Side-Chain Substitutions in a Minibinder for a Mucilaginibacter Dehydrogenase

The target was a short chain dehydrogenase from Mucilaginibacter, possibly a single domain of the full protein. The site was an exposed strand and its flanking helices near the C-terminus of the chain shown.

Target sequence: MRNFPENIISVVAGSGTTCYNIITALLSNNATVIVPIKSYAEIQSLQEITASITLGELVPVLADIPDYHRANHFFEDIEERFGQINLTIIVFDNDYSDSQLTETTYEEWERMQRNSISACFIVGKVILEFMKRNAKGIYRNAHGIYIAVSNTSSPDSAKISPLNVIAAHMQAELSKIFAEEIKYTGIKYYHVFVDDFNTQTDDYDIARYIIDLCAT

Starting binder, 69 residues: RRRRGRNIRRLTIKIIPQSLTDEVDDDDDDEKGTVTLDQEYDEDDPEDKAALYQAFLKALRKIERRQRQ

In silico complex, binder last:
Amino acid sequence: MRNFPENIISVVAGSGTTCYNIITALLSNNATVIVPIKSYAEIQSLQEITASITLGELVPVLADIPDYHRANHFFEDIEERFGQINLTIIVFDNDYSDSQLTETTYEEWERMQRNSISACFIVGKVILEFMKRNAKGIYRNAHGIYIAVSNTSSPDSAKISPLNVIAAHMQAELSKIFAEEIKYTGIKYYHVFVDDFNTQTDDYDIARYIIDLCAT
Amino acid sequence: RRRRGRNIRRLTIKIIPQSLTDEVDDDDDDEKGTVTLDQEYDEDDPEDKAALYQAFLKALRKIERRQRQ
């Protein structure tokens, strides 16, 4: 089995079951997990989900990361408090209507553009700029890892959402460019696209795979 | 391996790592610069679940080789 690094300070952003399973797995591996969350109600929910875990440190922070300026403020605050981030995991939930593209409303299109395309660019830009600064200044044995996770659920594989396809392709192109730009910076970059048809069972845990990826 | 399809699931994982210029190994299903796992498994079969995890570890080894170059 792969060994998880010690003394990891991480940022995990996103929502949904995959995101919470990743947070739980990181805490169980004794990581510090900083979670930007939009509301106190979501912070309470996260604290309840993680209450039985006696390892690691959960650090929920009220912040709206998809917004460029608020993302910058969040990472400035993190720099003051922690000085470094070893690991960043961002979960994008590409779960849009399966309507034909010609029948897709402008509102649905705008939501996909904002939450899957613009957010992927904004988060990547802000976090990679921060990590380049941080990774150069702190520890030679610590490395920066950036993982984006695009999660798509499709209960019927015969019915492909056009917006999910477009979102995934745009995210992949952004990631290819980001990965090339940072390949010599000491940051390891991954964008993981997960498509789990029909179920997300406890016997198959994407978070375990993400943790193993972090141990590379 | 096919089973009678009582609890068959399908998982697709595609990973875009840094160092995207390396050649794909003998696996024909990978697009250039990516590593892909796409596999059916019976969620009630421990051997299928172990095989799925081994396929993921194989994907990780491909990534690690590309990152050393």
């Amino acid at each position: 089995m792969r060994n998880f690094p010690e003394n990891i300070i991480s940022v995990v952003a996103g929502s949904g079951t995959t995101c919470y399973n990743i947070i739980t797995a990181l805490l169980s591996n004794n990581a510090t997990v900083i979670v930007p969350i939009k509301s106190y109600a979501e912070i309470q929910s996260l604290q309840e989900i993680t209450a039985s875990i006696t390892l690691g440190e959960l650090v929920p922070v009220l912040a709206d990361i998809p917004d460029y300026h608020r993302a910058n403020h969040f990472f400035e605050d993190i720099e003051e408090r922690f000085g470094q981030i070893n690991l960043t995991i961002i979960v994008f939930d590409n779960d849009y209507s399966d309507s034909q593209l010609t029948e897709t409303t402008y509102e649905e299109w705008e939501r996909m553009q904002r939450n899957s395309i613009s957010a992927c660019f904004i988060v990547g830009k802000v976090i990679l700029e921060f990590m380049k600064r941080n990774a150069k200044g702190i520890y030679r044995n610590a490395h920066g890892i950036y993982i984006a996770v695009s999660n798509t659920s499709s209960p019927d594989s015969a019915k492909i959402s056009p917006l999910n396809v477009i979102a995934a392709h745009m995210q992949a192109e952004l990631s290819k460019i980001f990965a090339e730009e940072i390949k010599y910076t000491g940051i390891k970059y991954y964008h993981v696209f997960v498509d789990d048809f029909n179920t997300q069972t406890d016997d198959y845990d994407i978070a375990r795979y993400i943790i193993d990826l972090c141990a590379t | 391996r096919r089973r009678r399809g009582r609890n068959i699931r399908r998982l697709t994982i595609k990973i875009i790592p840094q160092s995207l210029t390396d050649e794909v190994d003998d696996d024909d299903d990978d697009e250039k610069g990516t590593v892909t796992l796409d596999q059916e498994y019976d969620e009630d079969d421990p051997e299928d679940k172990a095989a799925l995890y081994q396929a993921f570890l194989k994907a990780l080894r491909k990534i690690e080789r590309r990152q050393r170059q």

The binder's first strand paired with the target strand running from Tyr189 to Asp195, while its helix lay against target Tyr204, Tyr209 and Asp212. Each variant was compared with the template, the best design up to that point. All structures and binding effects described here were computed, and none was measured.

1. Lys49Tyr replaced a lysine in the binder's helix that formed a salt bridge with target Asp203. Predicted binding was stronger, and the variant became the template. The tyrosine packed against target Tyr204, and binder Thr12 gained hydrogen bonds to target Asp195, although some polar contacts elsewhere were lost. Aromatic packing may have been worth more here than an ion pair, which must compete with water.

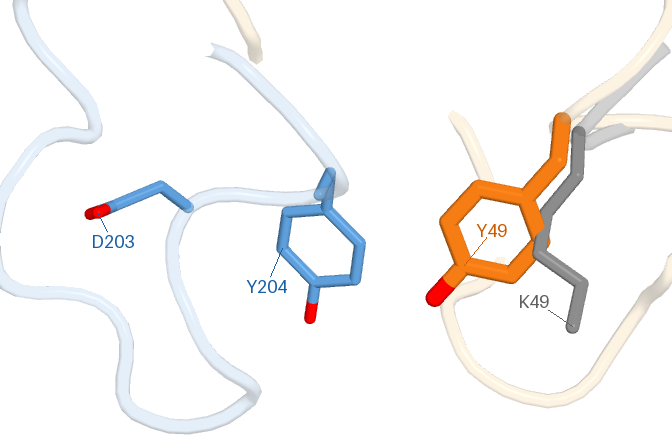
Lys49Tyr beside target Asp203 and Tyr204, with the old side chain in gray, the new one in orange and target residues in blue. Dashes in these pictures mark polar contacts in a single prediction; a bond that most other predictions lack is treated as absent in the text.

2. Leu11Phe altered a position in the binder's first strand, where leucine only grazed target Val194, Asp195, Asp196 and Tyr209. The predicted effect was negative, so leucine stayed. The ring packed on target Val194 and Tyr209, but binder Ile15 and Ile16 lost packing on target Tyr190 and Ser175, respectively. Fitting the larger group may have disturbed the strand farther along.

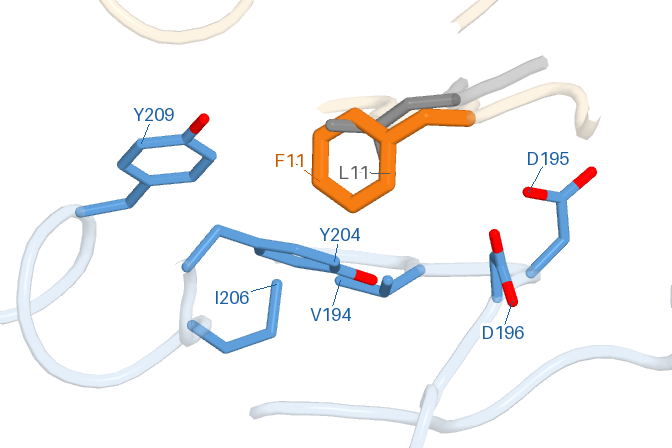
Leu11Phe near target Val194, Asp196, Tyr204 and Tyr209.

3. Thr12Val exchanged a hydroxyl for a methyl group in the same strand. Threonine had packed on target Asp195 and hydrogen-bonded to it through both backbone and side chain. Predicted affinity was essentially unchanged, and the template was retained. Valine kept only the backbone pairing, which suggested that the hydroxyl contributed little net benefit.

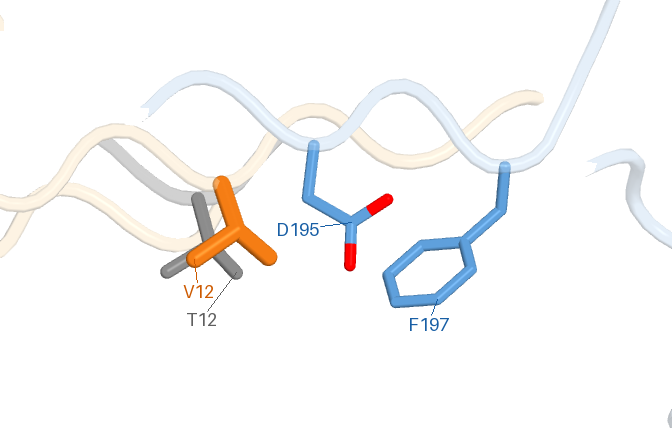
Thr12Val with target Asp195 and Phe197.

4. Pro17Phe changed the end of that strand, where proline rested on target Tyr190. The substitution was predicted to boost binding and was carried forward. Phenylalanine packed on the same tyrosine, perhaps benefiting from its broader surface. The other contacts did not explain the gain: binder Gln18 lost its backbone pairing with target Tyr189, and binder Lys32 approached the like-charged target Lys183.

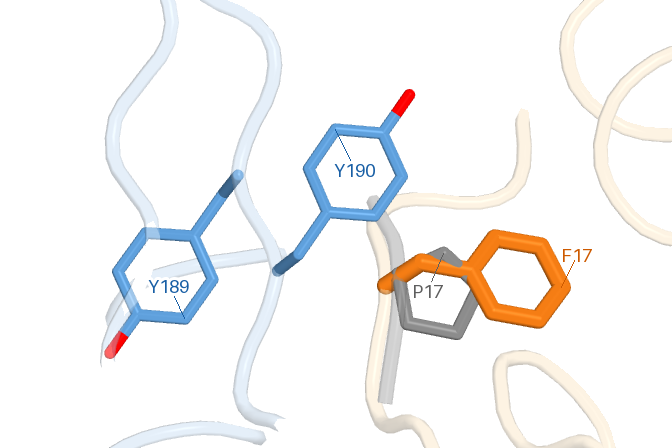
Pro17Phe beside target Tyr189 and Tyr190.

5. Leu20Thr placed a smaller, polar residue in the following loop, where leucine had packed on target Lys183 and Tyr184. Predicted binding stayed about level, and the substitution was not kept. Threonine touched only Tyr184, so the contact with Lys183 appeared dispensable.

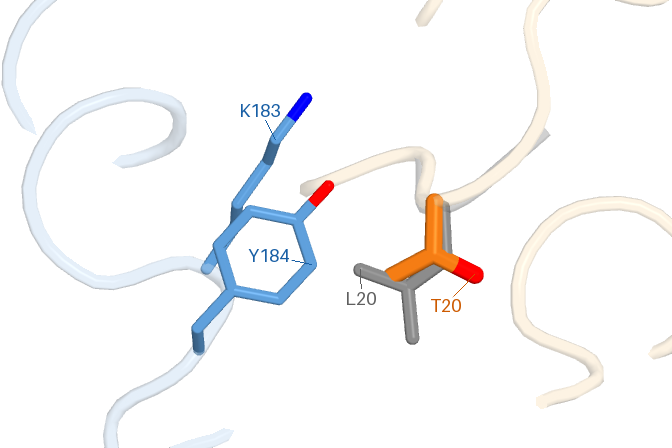
Leu20Thr near target Lys183 and Tyr184.

6. Thr12Ile returned to the strand threonine that packed on and hydrogen-bonded to target Asp195. The predicted effect was neutral, leaving the template as it was. Isoleucine preserved the backbone pairing, and binder Gln67 gained packing on target Tyr190. Again the hydroxyl seemed unnecessary, but the longer hydrocarbon found no new partner.

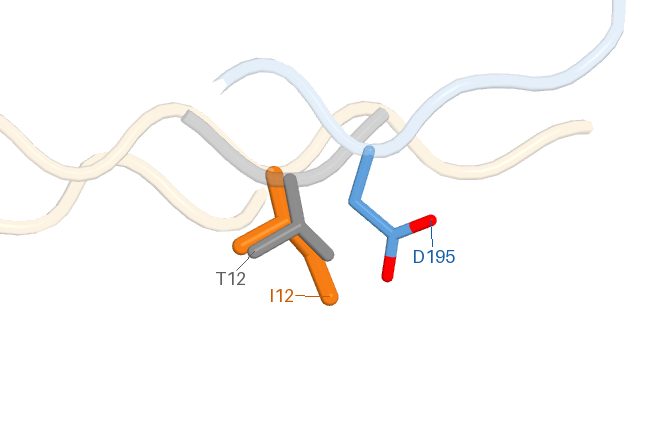
Thr12Ile with target Asp195.

7. Arg10Lys conserved the positive charge at a strand position that packed on target Asp156. Predicted affinity hardly moved, and arginine remained. Lysine merely brushed target Asp195 and Asp196, implying that the contact with Asp156 mattered little.

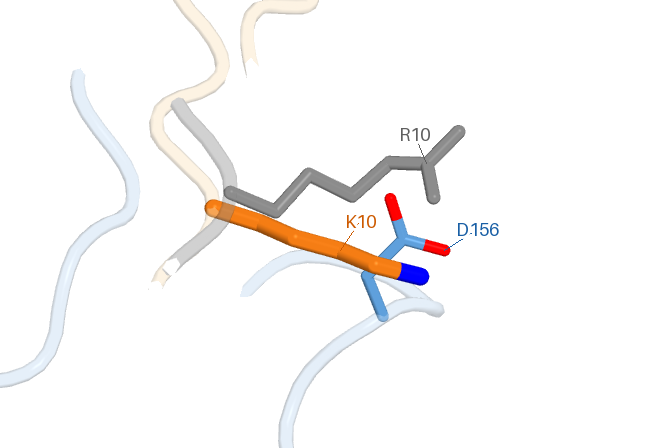
Arg10Lys and target Asp156.

8. Lys14Ser shortened a strand residue whose backbone paired with target Phe193. The variant was predicted to bind about as well as the template and was set aside. Serine maintained the pairing, and binder Gln18 gained packing on target Tyr189. A main-chain hydrogen bond does not require a long side chain, which probably accounted for the tolerance.

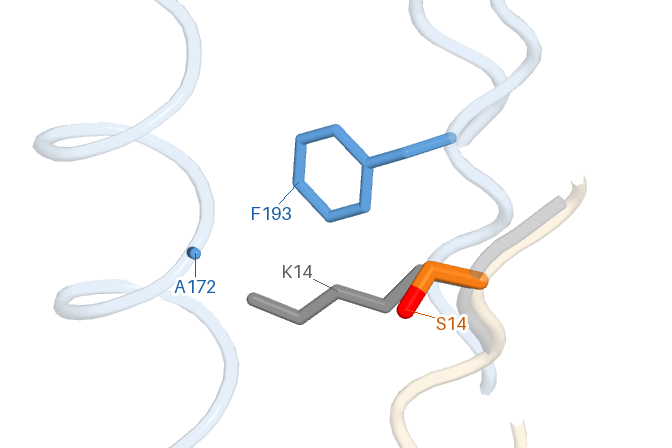
Lys14Ser near target Ala172 and Phe193.

9. Glu31Lys reversed the charge of a binder loop residue that formed a salt bridge with target Lys176. Predicted binding was much the same, and glutamate was retained. The new lysine made no persistent contact with the target. It could presumably turn toward solvent, and the lost ion pair had apparently been worth little.

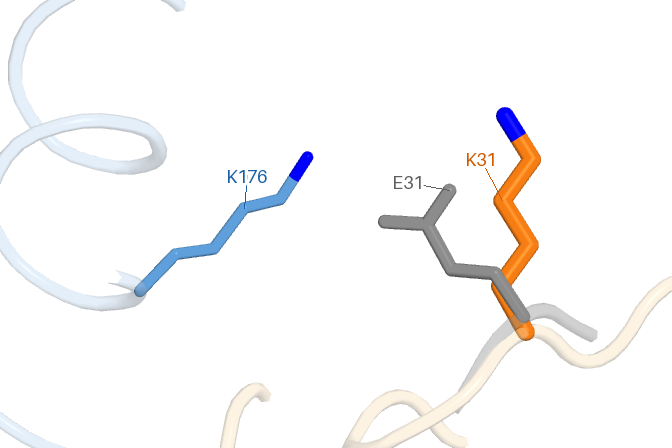
Glu31Lys and target Lys176.

10. Phe56Tyr added a hydroxyl to a ring in the binder's helix that packed on target Tyr209. No clear effect on binding was predicted, so the template stood. Tyrosine kept the packing and formed a hydrogen bond to the Tyr209 backbone. That bond may only have repaid the cost of removing water from the hydroxyl.

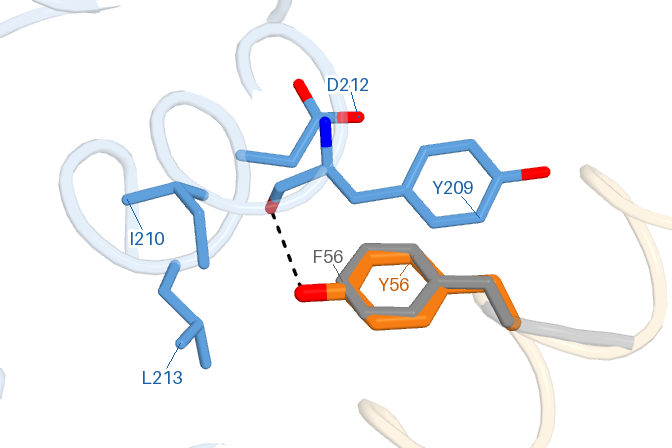
Phe56Tyr among target Tyr209, Ile210, Asp212 and Leu213.

11. Ile13Met put an unbranched side chain at a strand position that packed on target Val194 and Tyr209. Predicted affinity fell sharply, and the variant was discarded. The binder adopted a different pose, with methionine against target Tyr204. Isoleucine branches at its beta carbon and favors strands, so its shape probably helped seat the binder in a way that flexible methionine could not.

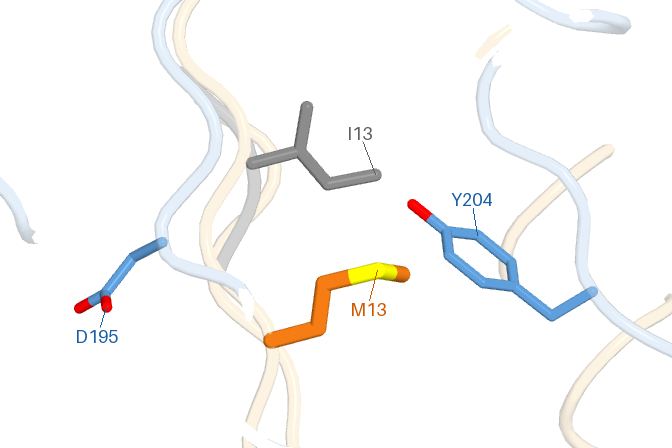
Ile13Met with target Asp195 and Tyr204, the old binder laid onto the new pose.

12. Leu52Tyr enlarged a helix residue that made only marginal contact with target Tyr209. The predicted effect was negligible, and leucine stayed. The ring packed on Tyr209, and other contacts appeared, including a salt bridge from binder Arg9 to target Asp205, while binder Tyr49 lost packing on target Asp203. Why the additions brought no benefit was not evident from the contacts.

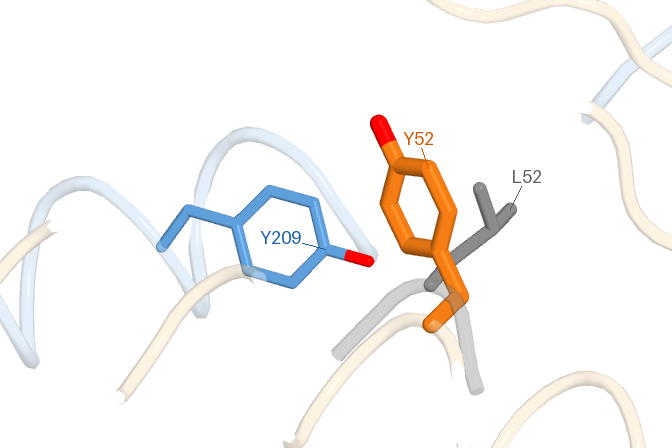
Leu52Tyr beside target Tyr209.

13. Thr12Val was tested again, now in the template containing Phe17, where threonine still packed on and hydrogen-bonded to target Asp195. Predicted affinity rose, and the variant became the template. Valine kept the backbone pairing and this time packed on target Phe197. Binder Arg9, Lys14 and Gln18 also gained contacts, with target Asp202, Phe193 and Tyr189, respectively. Neither the earlier valine nor isoleucine had packed on Phe197, so the benefit probably depended on a particular fit in this background more than on hydrophobicity alone.

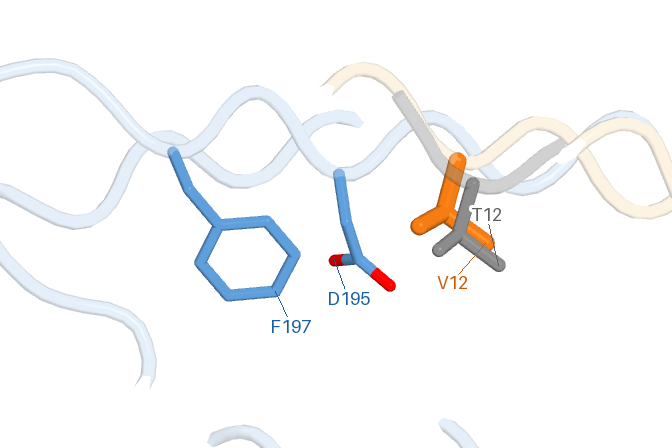
Thr12Val with target Asp195 and Phe197.

14. Gln18His altered the loop just beyond the first strand. Glutamine had packed on target Ala179, Lys183, Lys188 and Tyr189 and hydrogen-bonded to the backbone of Ile182, Ile187 and Tyr189. The substitution was predicted to diminish binding and was dropped. Histidine kept most of the packing and still bonded to Tyr189, but lost the bonds to Ile182 and Ile187, and binder Val12 lost its packing on target Phe197. A rigid ring probably could not reach the backbone groups served by a flexible amide.

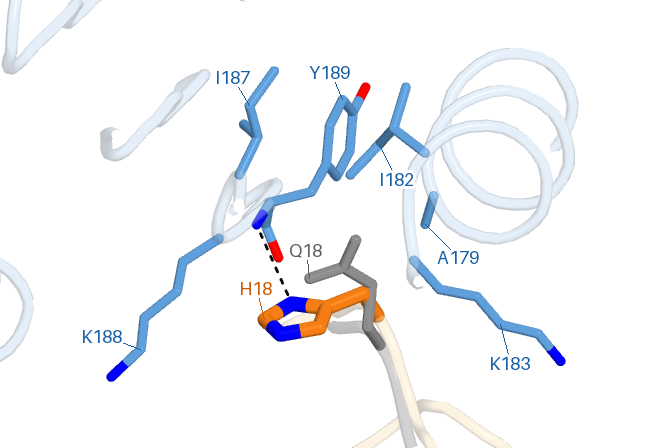
Gln18His among target Ala179, Ile182, Lys183, Ile187, Lys188 and Tyr189.

15. Leu11Ala trimmed the strand leucine, which in this template packed on target Asp196 and Tyr204. Predicted binding was weaker, and leucine was retained. Alanine scarcely reached target Asp195 and Asp196. Despite some gains elsewhere, binder Arg9 lost its bond to target Asp202, and binder Arg10 lost both pairing and packing with target Phe197. Since phenylalanine had also been unfavorable, this position appeared to suit an intermediate size.

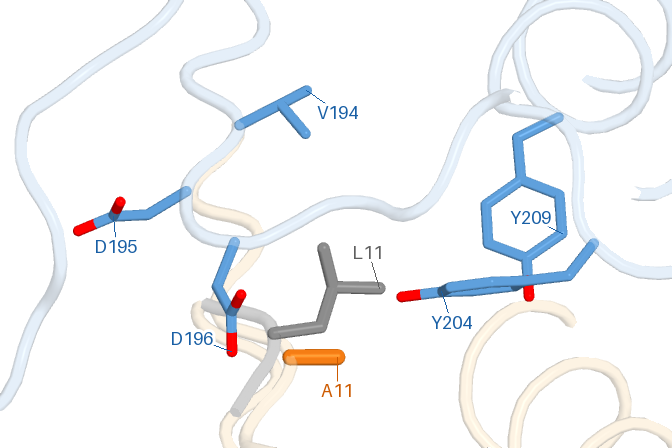
Leu11Ala near target Val194, Asp195, Asp196, Tyr204 and Tyr209.

The best design overall was variant 13, Thr12Val+Pro17Phe+Lys49Tyr. Its interface was modelled with confidence, and its predicted binding was far stronger than that of the starting binder.

Final sequence: RRRRGRNIRRLVIKIIFQSLTDEVDDDDDDEKGTVTLDQEYDEDDPEDYAALYQAFLKALRKIERRQRQ

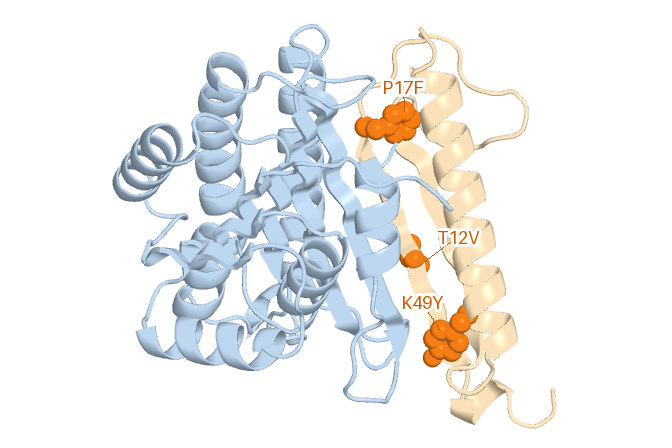
The final complex, with the target in pale blue, the binder in pale orange and side chains that differ from the start as orange spheres.

For this target, the predictions favored a binder strand paired through its backbone with target His191, Phe193, Asp195 and Phe197, and supported by closely fitted side chains. The preferred binder residues were a medium-sized leucine at 11, a branched isoleucine at 13 against target Tyr209, and a glutamine at 18 to bond with the target backbone. Phenylalanine at 17 suited target Tyr190, tyrosine at 49 suited target Tyr204, and valine at 12 helped when it reached target Phe197. Binder Ile16, Tyr53 and Leu60 also packed into the interface but were not varied.

Binder positions 10, 14, 20, 31, 52 and 56 tolerated the substitutions tried, and an extra contact did not by itself ensure stronger predicted binding. The predictions argued against a much larger or smaller residue at 11, histidine at 18 and, most strongly, methionine at 13.